Minibinder design against a PIN domain-containing protein from Bacteroidota

Target sequence: MAYNLFLDINIIVDAYLAERQGNNDAWTIISAGEVGVFNLFLSESVINTTAYLTSKSIKADMFKKGINEMLSFITVLPCSNETVIKAYHTAKNDLEKAVLYQIALDNKMDYFVTSDLKDYKKIAHPLLPVISAKKMVELLEN

Starting binder sequence: MSKEAFRRFVAKQDKITARAQALYERRKKESGDALQVSFEVQYEAGRESFAVLREIVREEEAK

A model of the two together, with the target as the first chain:
Amino acid sequence: MAYNLFLDINIIVDAYLAERQGNNDAWTIISAGEVGVFNLFLSESVINTTAYLTSKSIKADMFKKGINEMLSFITVLPCSNETVIKAYHTAKNDLEKAVLYQIALDNKMDYFVTSDLKDYKKIAHPLLPVISAKKMVELLEN
Amino acid sequence: MSKEAFRRFVAKQDKITARAQALYERRKKESGDALQVSFEVQYEAGRESFAVLREIVREEEAK
């Protein structure tokens, strides 16, 4: 039985930025997904935001190479009109986070994996717990 | 995968991360583009992580 994990953008950023505190745990999660220990998911907006944040420094060919490799085992989830509408009804602030969380909820993910625990716990639904990469790794260790 | 096998992977991942961090620091000093260096180093470290975990999975399946 493999958990369905939705990866927030900061997990992808953590994997590619060596100085990030979450780098090690991010790679542990991603590598576990490559062999099917986890089923890994994200949205196109995660990819687009990562590309935007790195566009001044990382050559497009290198970025594409990294993303294409991840997409061989990570699934991009769709976003519907209904998902955006639901997200906007529940959000007071930070509409981008609300939409991202609602995508994962509507697609019945088991965990929403992020380092932004404080922000996402404000909007979390009981059916989709918010967890750090570190805690997700600890669950499999124990 | 057993919990013990996963713990073995985590320990190996710690070592991969340590080597990648050291390599990043060395190459960053040689280059003016820390983000590009980080991406390149982490891309290669990620491939090592995939290989290590695949080997652990093979060992578990052989038991």

The site is largely helical, and the binder lies across it with two helices. Helix 1 runs from the target's C-terminal V137, L140 and E141, past T28 and N24, to a loop bearing A18 and E19. Helix 2 runs from target S57, I58 and M62 across W27 to E34 and V35.

The structures here are computed, and every effect on binding is a prediction drawn from them rather than a measurement. Each candidate is made from, and compared with, the best design so far, called the incumbent. Edits always refer to binder residues.

Candidate 1. With F6P, Y24F and R54Y, predicted binding is greatly reduced, and no reliable pose emerges. In the incumbent, F6 rests on target T28, V137, L140 and E141, Y24 hydrogen-bonds to target E19, and R54 pairs with target E34. The edits remove a ring, a hydroxyl and a charge, and proline may also distort helix 1.

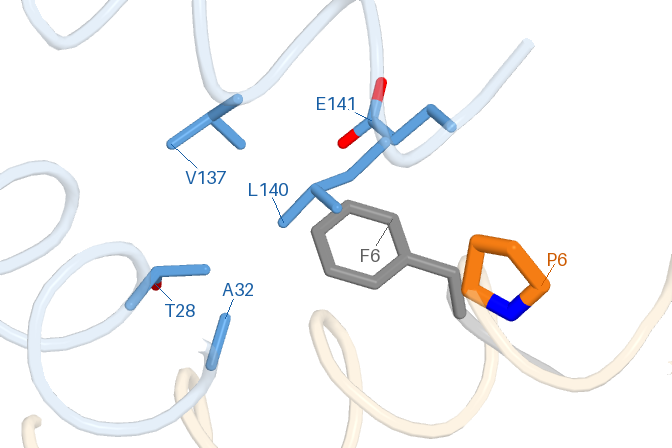
F6P is shown near target T28, V137, L140 and E141, with the old side chain gray, the new one orange and target residues blue. In every panel, a dashed line is a polar contact in that particular model; the text counts only contacts that most of the models share.

Candidate 2. L35M and F50L make the modelled interface deteriorate. At the start of helix 2, M35 extends beyond target S57 to L17, T54 and I58. However, L50 keeps only target E34 from a patch that also included W27, I30, S31, E69 and F73, and binder R54 loses its salt bridge. Leucine is probably too small to replace the ring.

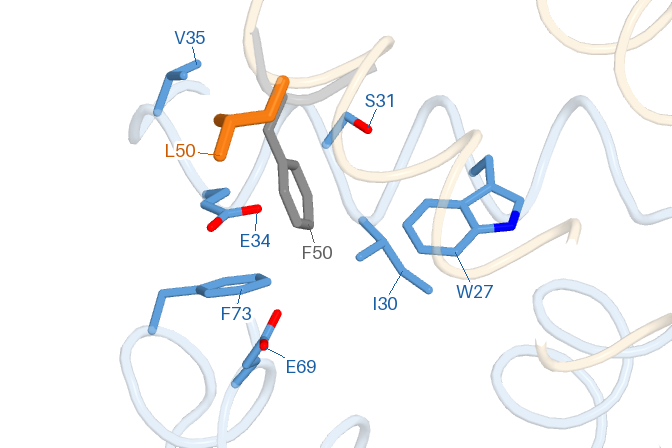
F50L is shown beside target W27, I30, E34 and F73.

Candidate 3. After Q13V, S38Y and F50Y, computed binding goes down sharply. V13 leaves target W27 and T28 for N24. Y38 binds the backbone of target L17 and A18, while binder Y24 loses its hold on that loop, perhaps crowded out. Y50 meets only target E34, suggesting that its hydroxyl fits the partly hydrophobic patch poorly.

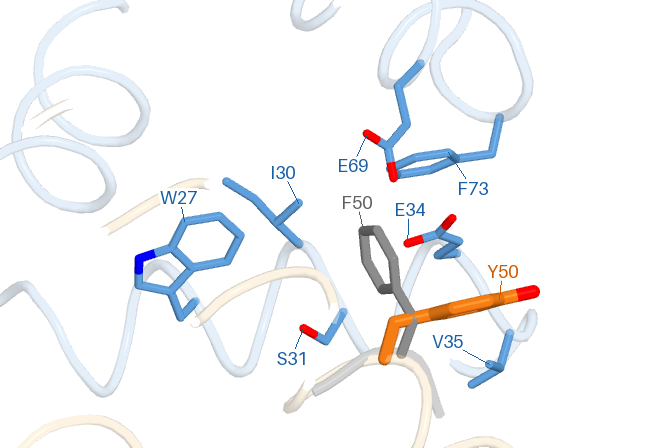
F50Y is shown beside target W27, I30, E34 and F73.

Candidate 4. Q13F with Y24T is predicted to be very damaging. A bulky ring replaces the glutamine lying against target W27 and T28, and a short side chain replaces the tyrosine that reached target E19. The pose is too uncertain to show what either new residue does.

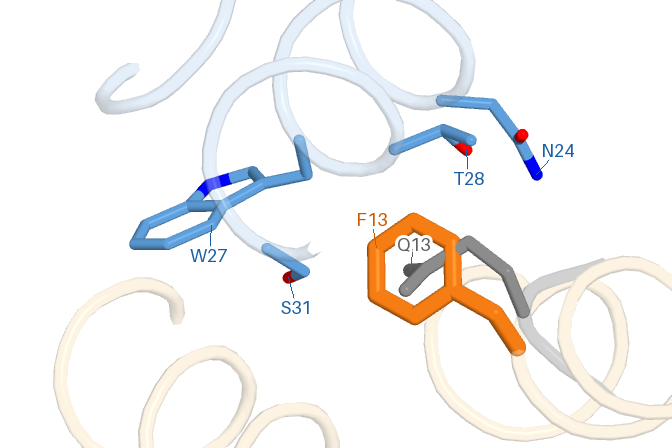
Q13F is shown with target N24, W27, T28 and S31.

Candidate 5. The design carrying L35W and R54E is expected to be a much weaker binder. W35 adds target L17 and T54 to its contact with S57. R54E trades the salt bridge to target E34 for a like charge, and binder F50 shifts off target W27, I30 and S31 toward V35. Repulsion may be disturbing this end of helix 2.

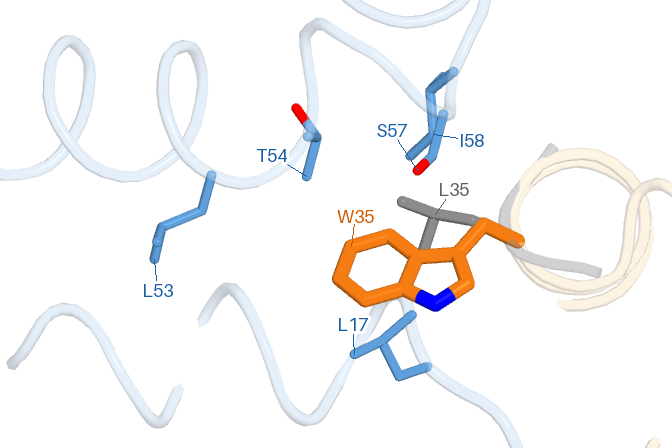
L35W is shown among target L17, T54, S57 and I58.

Candidate 6. F6T, Q13I and F50A cause the modelled interface to deteriorate severely. T6 retains only target L140 and E141, I13 merely grazes the target, and A50 touches only target E34. Binder K3 and R7 also lose their bonds to the target's C-terminal backbone. Binder R47 gains a salt bridge to target E34, apparently too little to offset losing both rings.

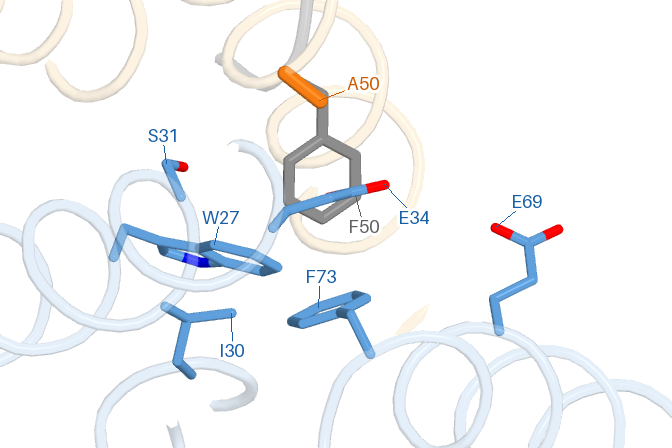
F50A is shown beside target W27, I30, E34 and F73.

Candidate 7. S38N, E40Q and Q42L leave predicted binding essentially unchanged, and the incumbent stays. N38 preserves the backbone hydrogen bonds to target Y16 and A18, while Q40 drifts off target M62. L42 gives up hydrogen bonds to target N23 and W27 but lies against Y16, L17 and A18. This added hydrophobic contact may balance the polar losses, which include binder K28's salt bridge to target E19.

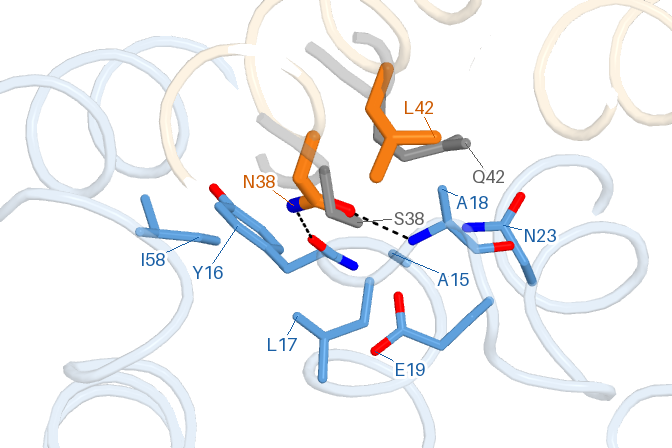
Q42L and S38N are shown near target Y16, L17, A18 and N23.

Candidate 8. Computed binding goes down steeply with R7H and G46M. R7 lay along target E141 and bonded to its backbone, whereas the shorter H7 offers only a hydrogen bond to that residue. M46 reaches target W27 and E69 where glycine made little contact, but binder F50 loses W27. The methionine may be competing for the ring's space.

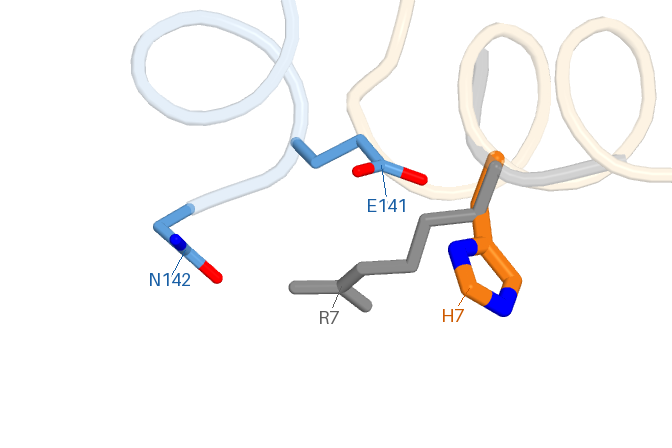
R7H is shown next to target E141 and N142.

Candidate 9. With E25I, F50I and R54N, predicted binding is reduced. I25 removes a like charge near target E19 but makes no lasting contact. I50 holds target S31, E34 and F73 while losing W27, I30 and E69, and N54 replaces the salt bridge to target E34 with a hydrogen bond. The losses on helix 2 seem to outweigh any relief of repulsion.

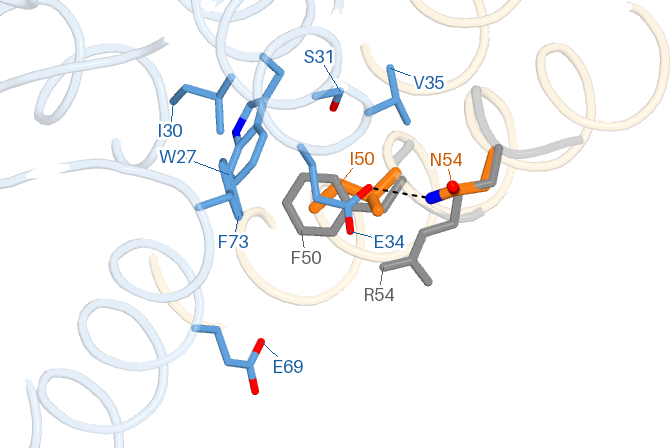
F50I and R54N are shown with target W27, S31, E34 and F73.

Candidate 10. The pair F6N and F39T is predicted to be highly damaging. N6 is left with target L140 alone. F39 covered target Y16, I58, M62, F63 and G66, but T39 keeps only M62 and adds a bond to the backbone of K59. Small polar residues probably leave both hydrophobic patches poorly covered.

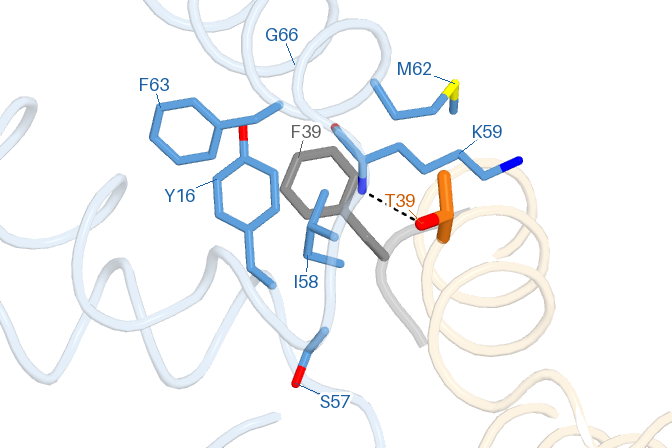
F39T is shown among target Y16, I58, K59, M62 and F63.

Candidate 11. F9S, Y24R and D33A give a design expected to be a far weaker binder, with no dependable pose. F9 had covered target T28 and S31, while D33, in the binder's loop, only brushed target S57. Arginine at 24 could in principle pair with target E19, but nothing here confirms it.

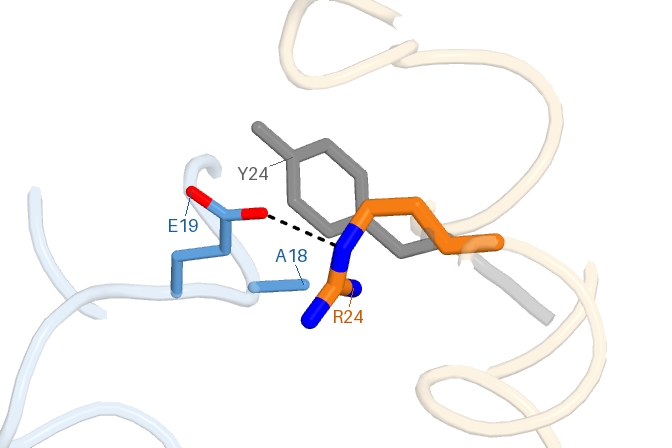
Y24R is shown next to target A18 and E19.

Candidate 12. Under F6D, D33Y and Q42E, the modelled interface deteriorates so much that the binder's placement is uncertain. D6 would bring a negative charge to the hydrophobic patch beside target E141. E42 cannot donate hydrogen bonds as glutamine can, which may matter near target N23. The part played by Y33 in the loop is unknown.

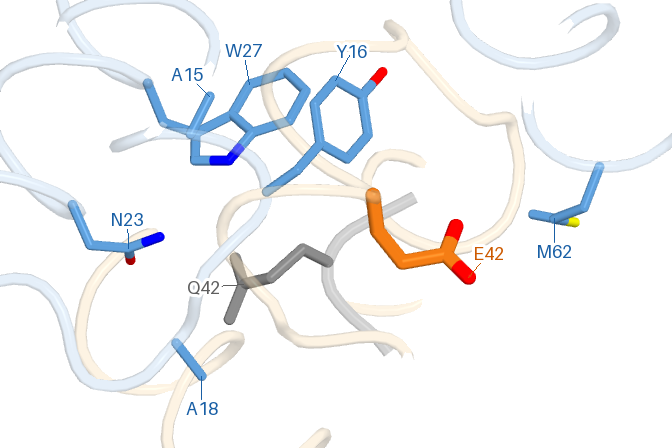
Q42E is shown with target Y16, A18, N23 and W27, the variant laid onto the incumbent's pose.

Candidate 13. Combining F6Y, Y24T and F39A sends computed binding far down. Y6 bonds to the backbone of target V137 but no longer reaches T28. T24 scarcely meets target A18 and E19, and A39 touches only target I58. New hydrogen bonds from binder Q36 and S38 evidently do not make up for the lost packing.

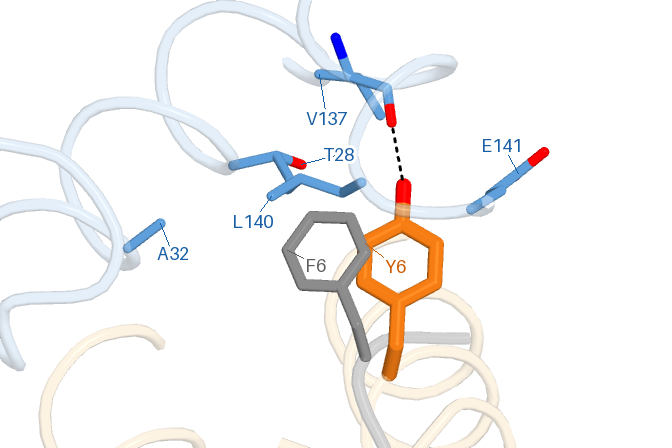
F6Y is shown near target T28, V137, L140 and E141.

Candidate 14. With D14A and L53W, predicted binding is improved. A14 gives up aspartate's hydrogen bond to target N24. Near the end of helix 2, L53 sat on target S31, A32 and V35, and W53 now spans A32, V35 and V37. The broad indole plausibly covers these small hydrophobic residues better, though alanine, a good helix former, may also help. Both edits pass into the new incumbent.

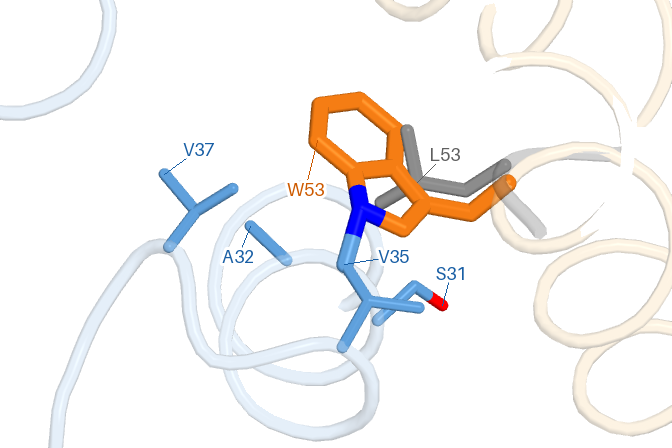
L53W is shown against target S31, A32, V35 and V37.

Candidate 15. F6L, R7V and E40Q are together predicted to be severely damaging. In the incumbent, F6 touches target V37, V137, L140 and E141, whereas L6 reaches only L140. V7 loses the backbone bond to target E141, and Q40 stays on target M62. The start of helix 1 appears to need more reach than these smaller hydrophobic residues provide.

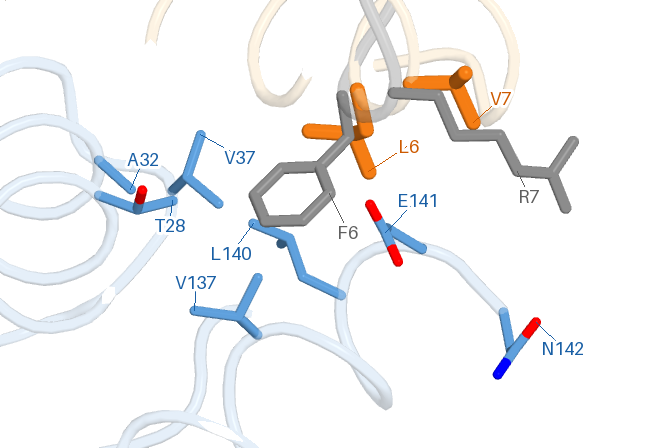
F6L and R7V are shown near target V37, V137, L140 and E141.

Candidate 16. Computed binding goes down with Q13N, D33N and W53L. N13 exchanges packing on target W27 and T28 for hydrogen bonds to N24 and T28, and N33 gains a bond to the backbone of target S57. L53 regains target S31 but no longer reaches V37. The smaller footprint at 53 is a plausible cause, although that edit is not isolated.

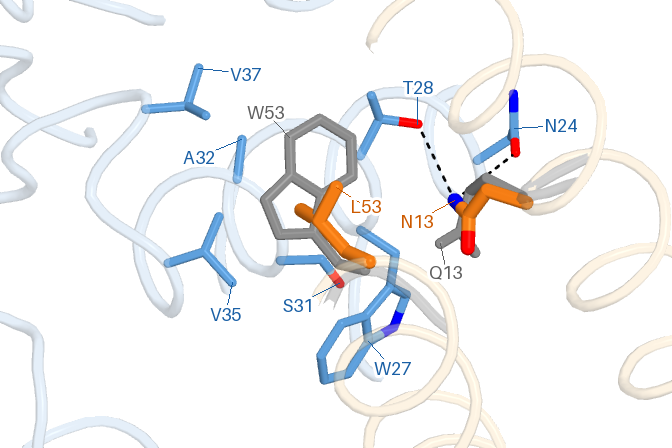
W53L and Q13N are shown with target N24, T28, A32, V35 and V37.

Candidate 17. Q13N, D33N and F39I are predicted to be advantageous. N13 bonds to target N24, and N33 to the backbone of target S57. I39 keeps target I58 and M62, dropping Y16, F63 and G66 but gaining L17, which binder L35 now also touches. Binder Y24 loses its hydrogen bond to target E19. The contrast with candidate 16 points to keeping W53, introducing I39, or both. All three edits join the incumbent.

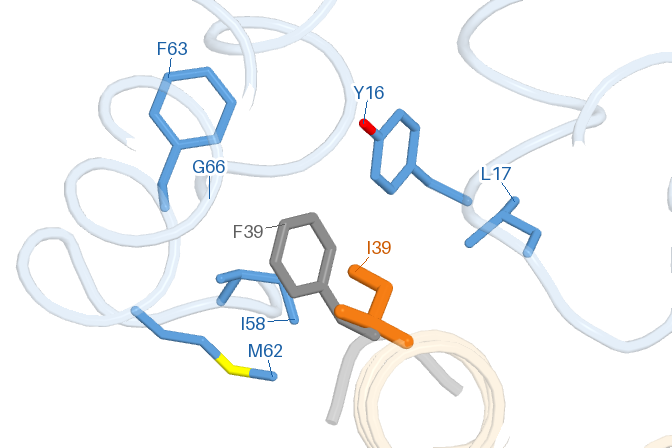
F39I is shown among target Y16, L17, I58 and M62.

Candidate 18. With M1S, L35I and Q42R, predicted binding is drastically reduced, and no trustworthy pose is found. In the incumbent, M1 touches target V37, L35 rests on target L17, T54, S57 and I58, and Q42 bonds to target A15 and N23. A long, charged arginine may not fit there, but the cause remains unresolved.

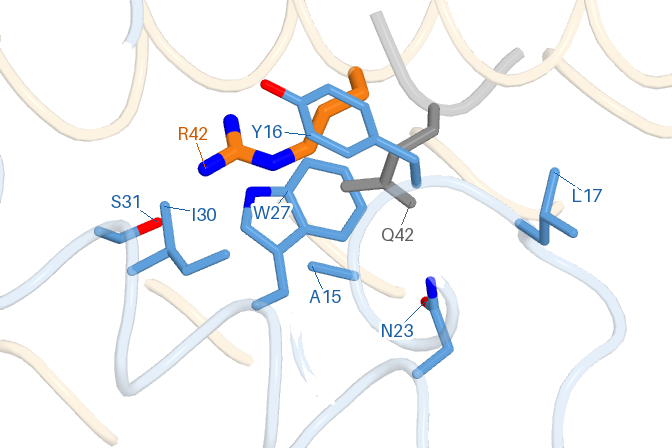
Q42R is shown with target A15, Y16, N23 and W27.

The best design overall is candidate 17, which carries Q13N, D14A, D33N, F39I and L53W. It has a confidently modelled interface and is expected to be a much stronger binder than the start.

Final binder sequence: MSKEAFRRFVAKNAKITARAQALYERRKKESGNALQVSIEVQYEAGRESFAVWREIVREEEAK

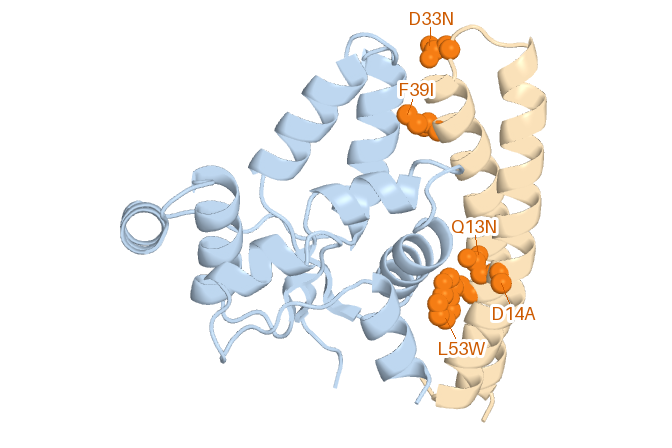
The whole final complex is shown with the target pale blue, the binder pale orange and the side chains that differ from the start as orange spheres.

The predictions favor hydrophobic anchors spread across this target, although edits always came in groups, so single-position preferences are inferences. Binder F6 covers target T28, V37, V137 and L140, and binder F50 covers target W27, S31 and E34. Every candidate replacing either phenylalanine has reduced predicted binding, even with tyrosine or leucine. Tryptophan is favored at binder position 53, over target A32, V35 and V37. Position 39 appears to need a substantial hydrophobic side chain against target I58 and M62, with isoleucine or phenylalanine preferred to threonine or alanine.

Around these anchors, the best model uses binder R7 against the backbone of target E141, N13 at target N24, N33 at the backbone of target S57, and Y24 against target E19. Position 42 seems to suit a neutral residue, either glutamine or leucine. The predictions argue against proline in helix 1, acidic residues at binder positions 6 and 54, and bulky additions at 38 or 46. Above all, they disfavor giving up an anchor's packing for a new hydrogen bond.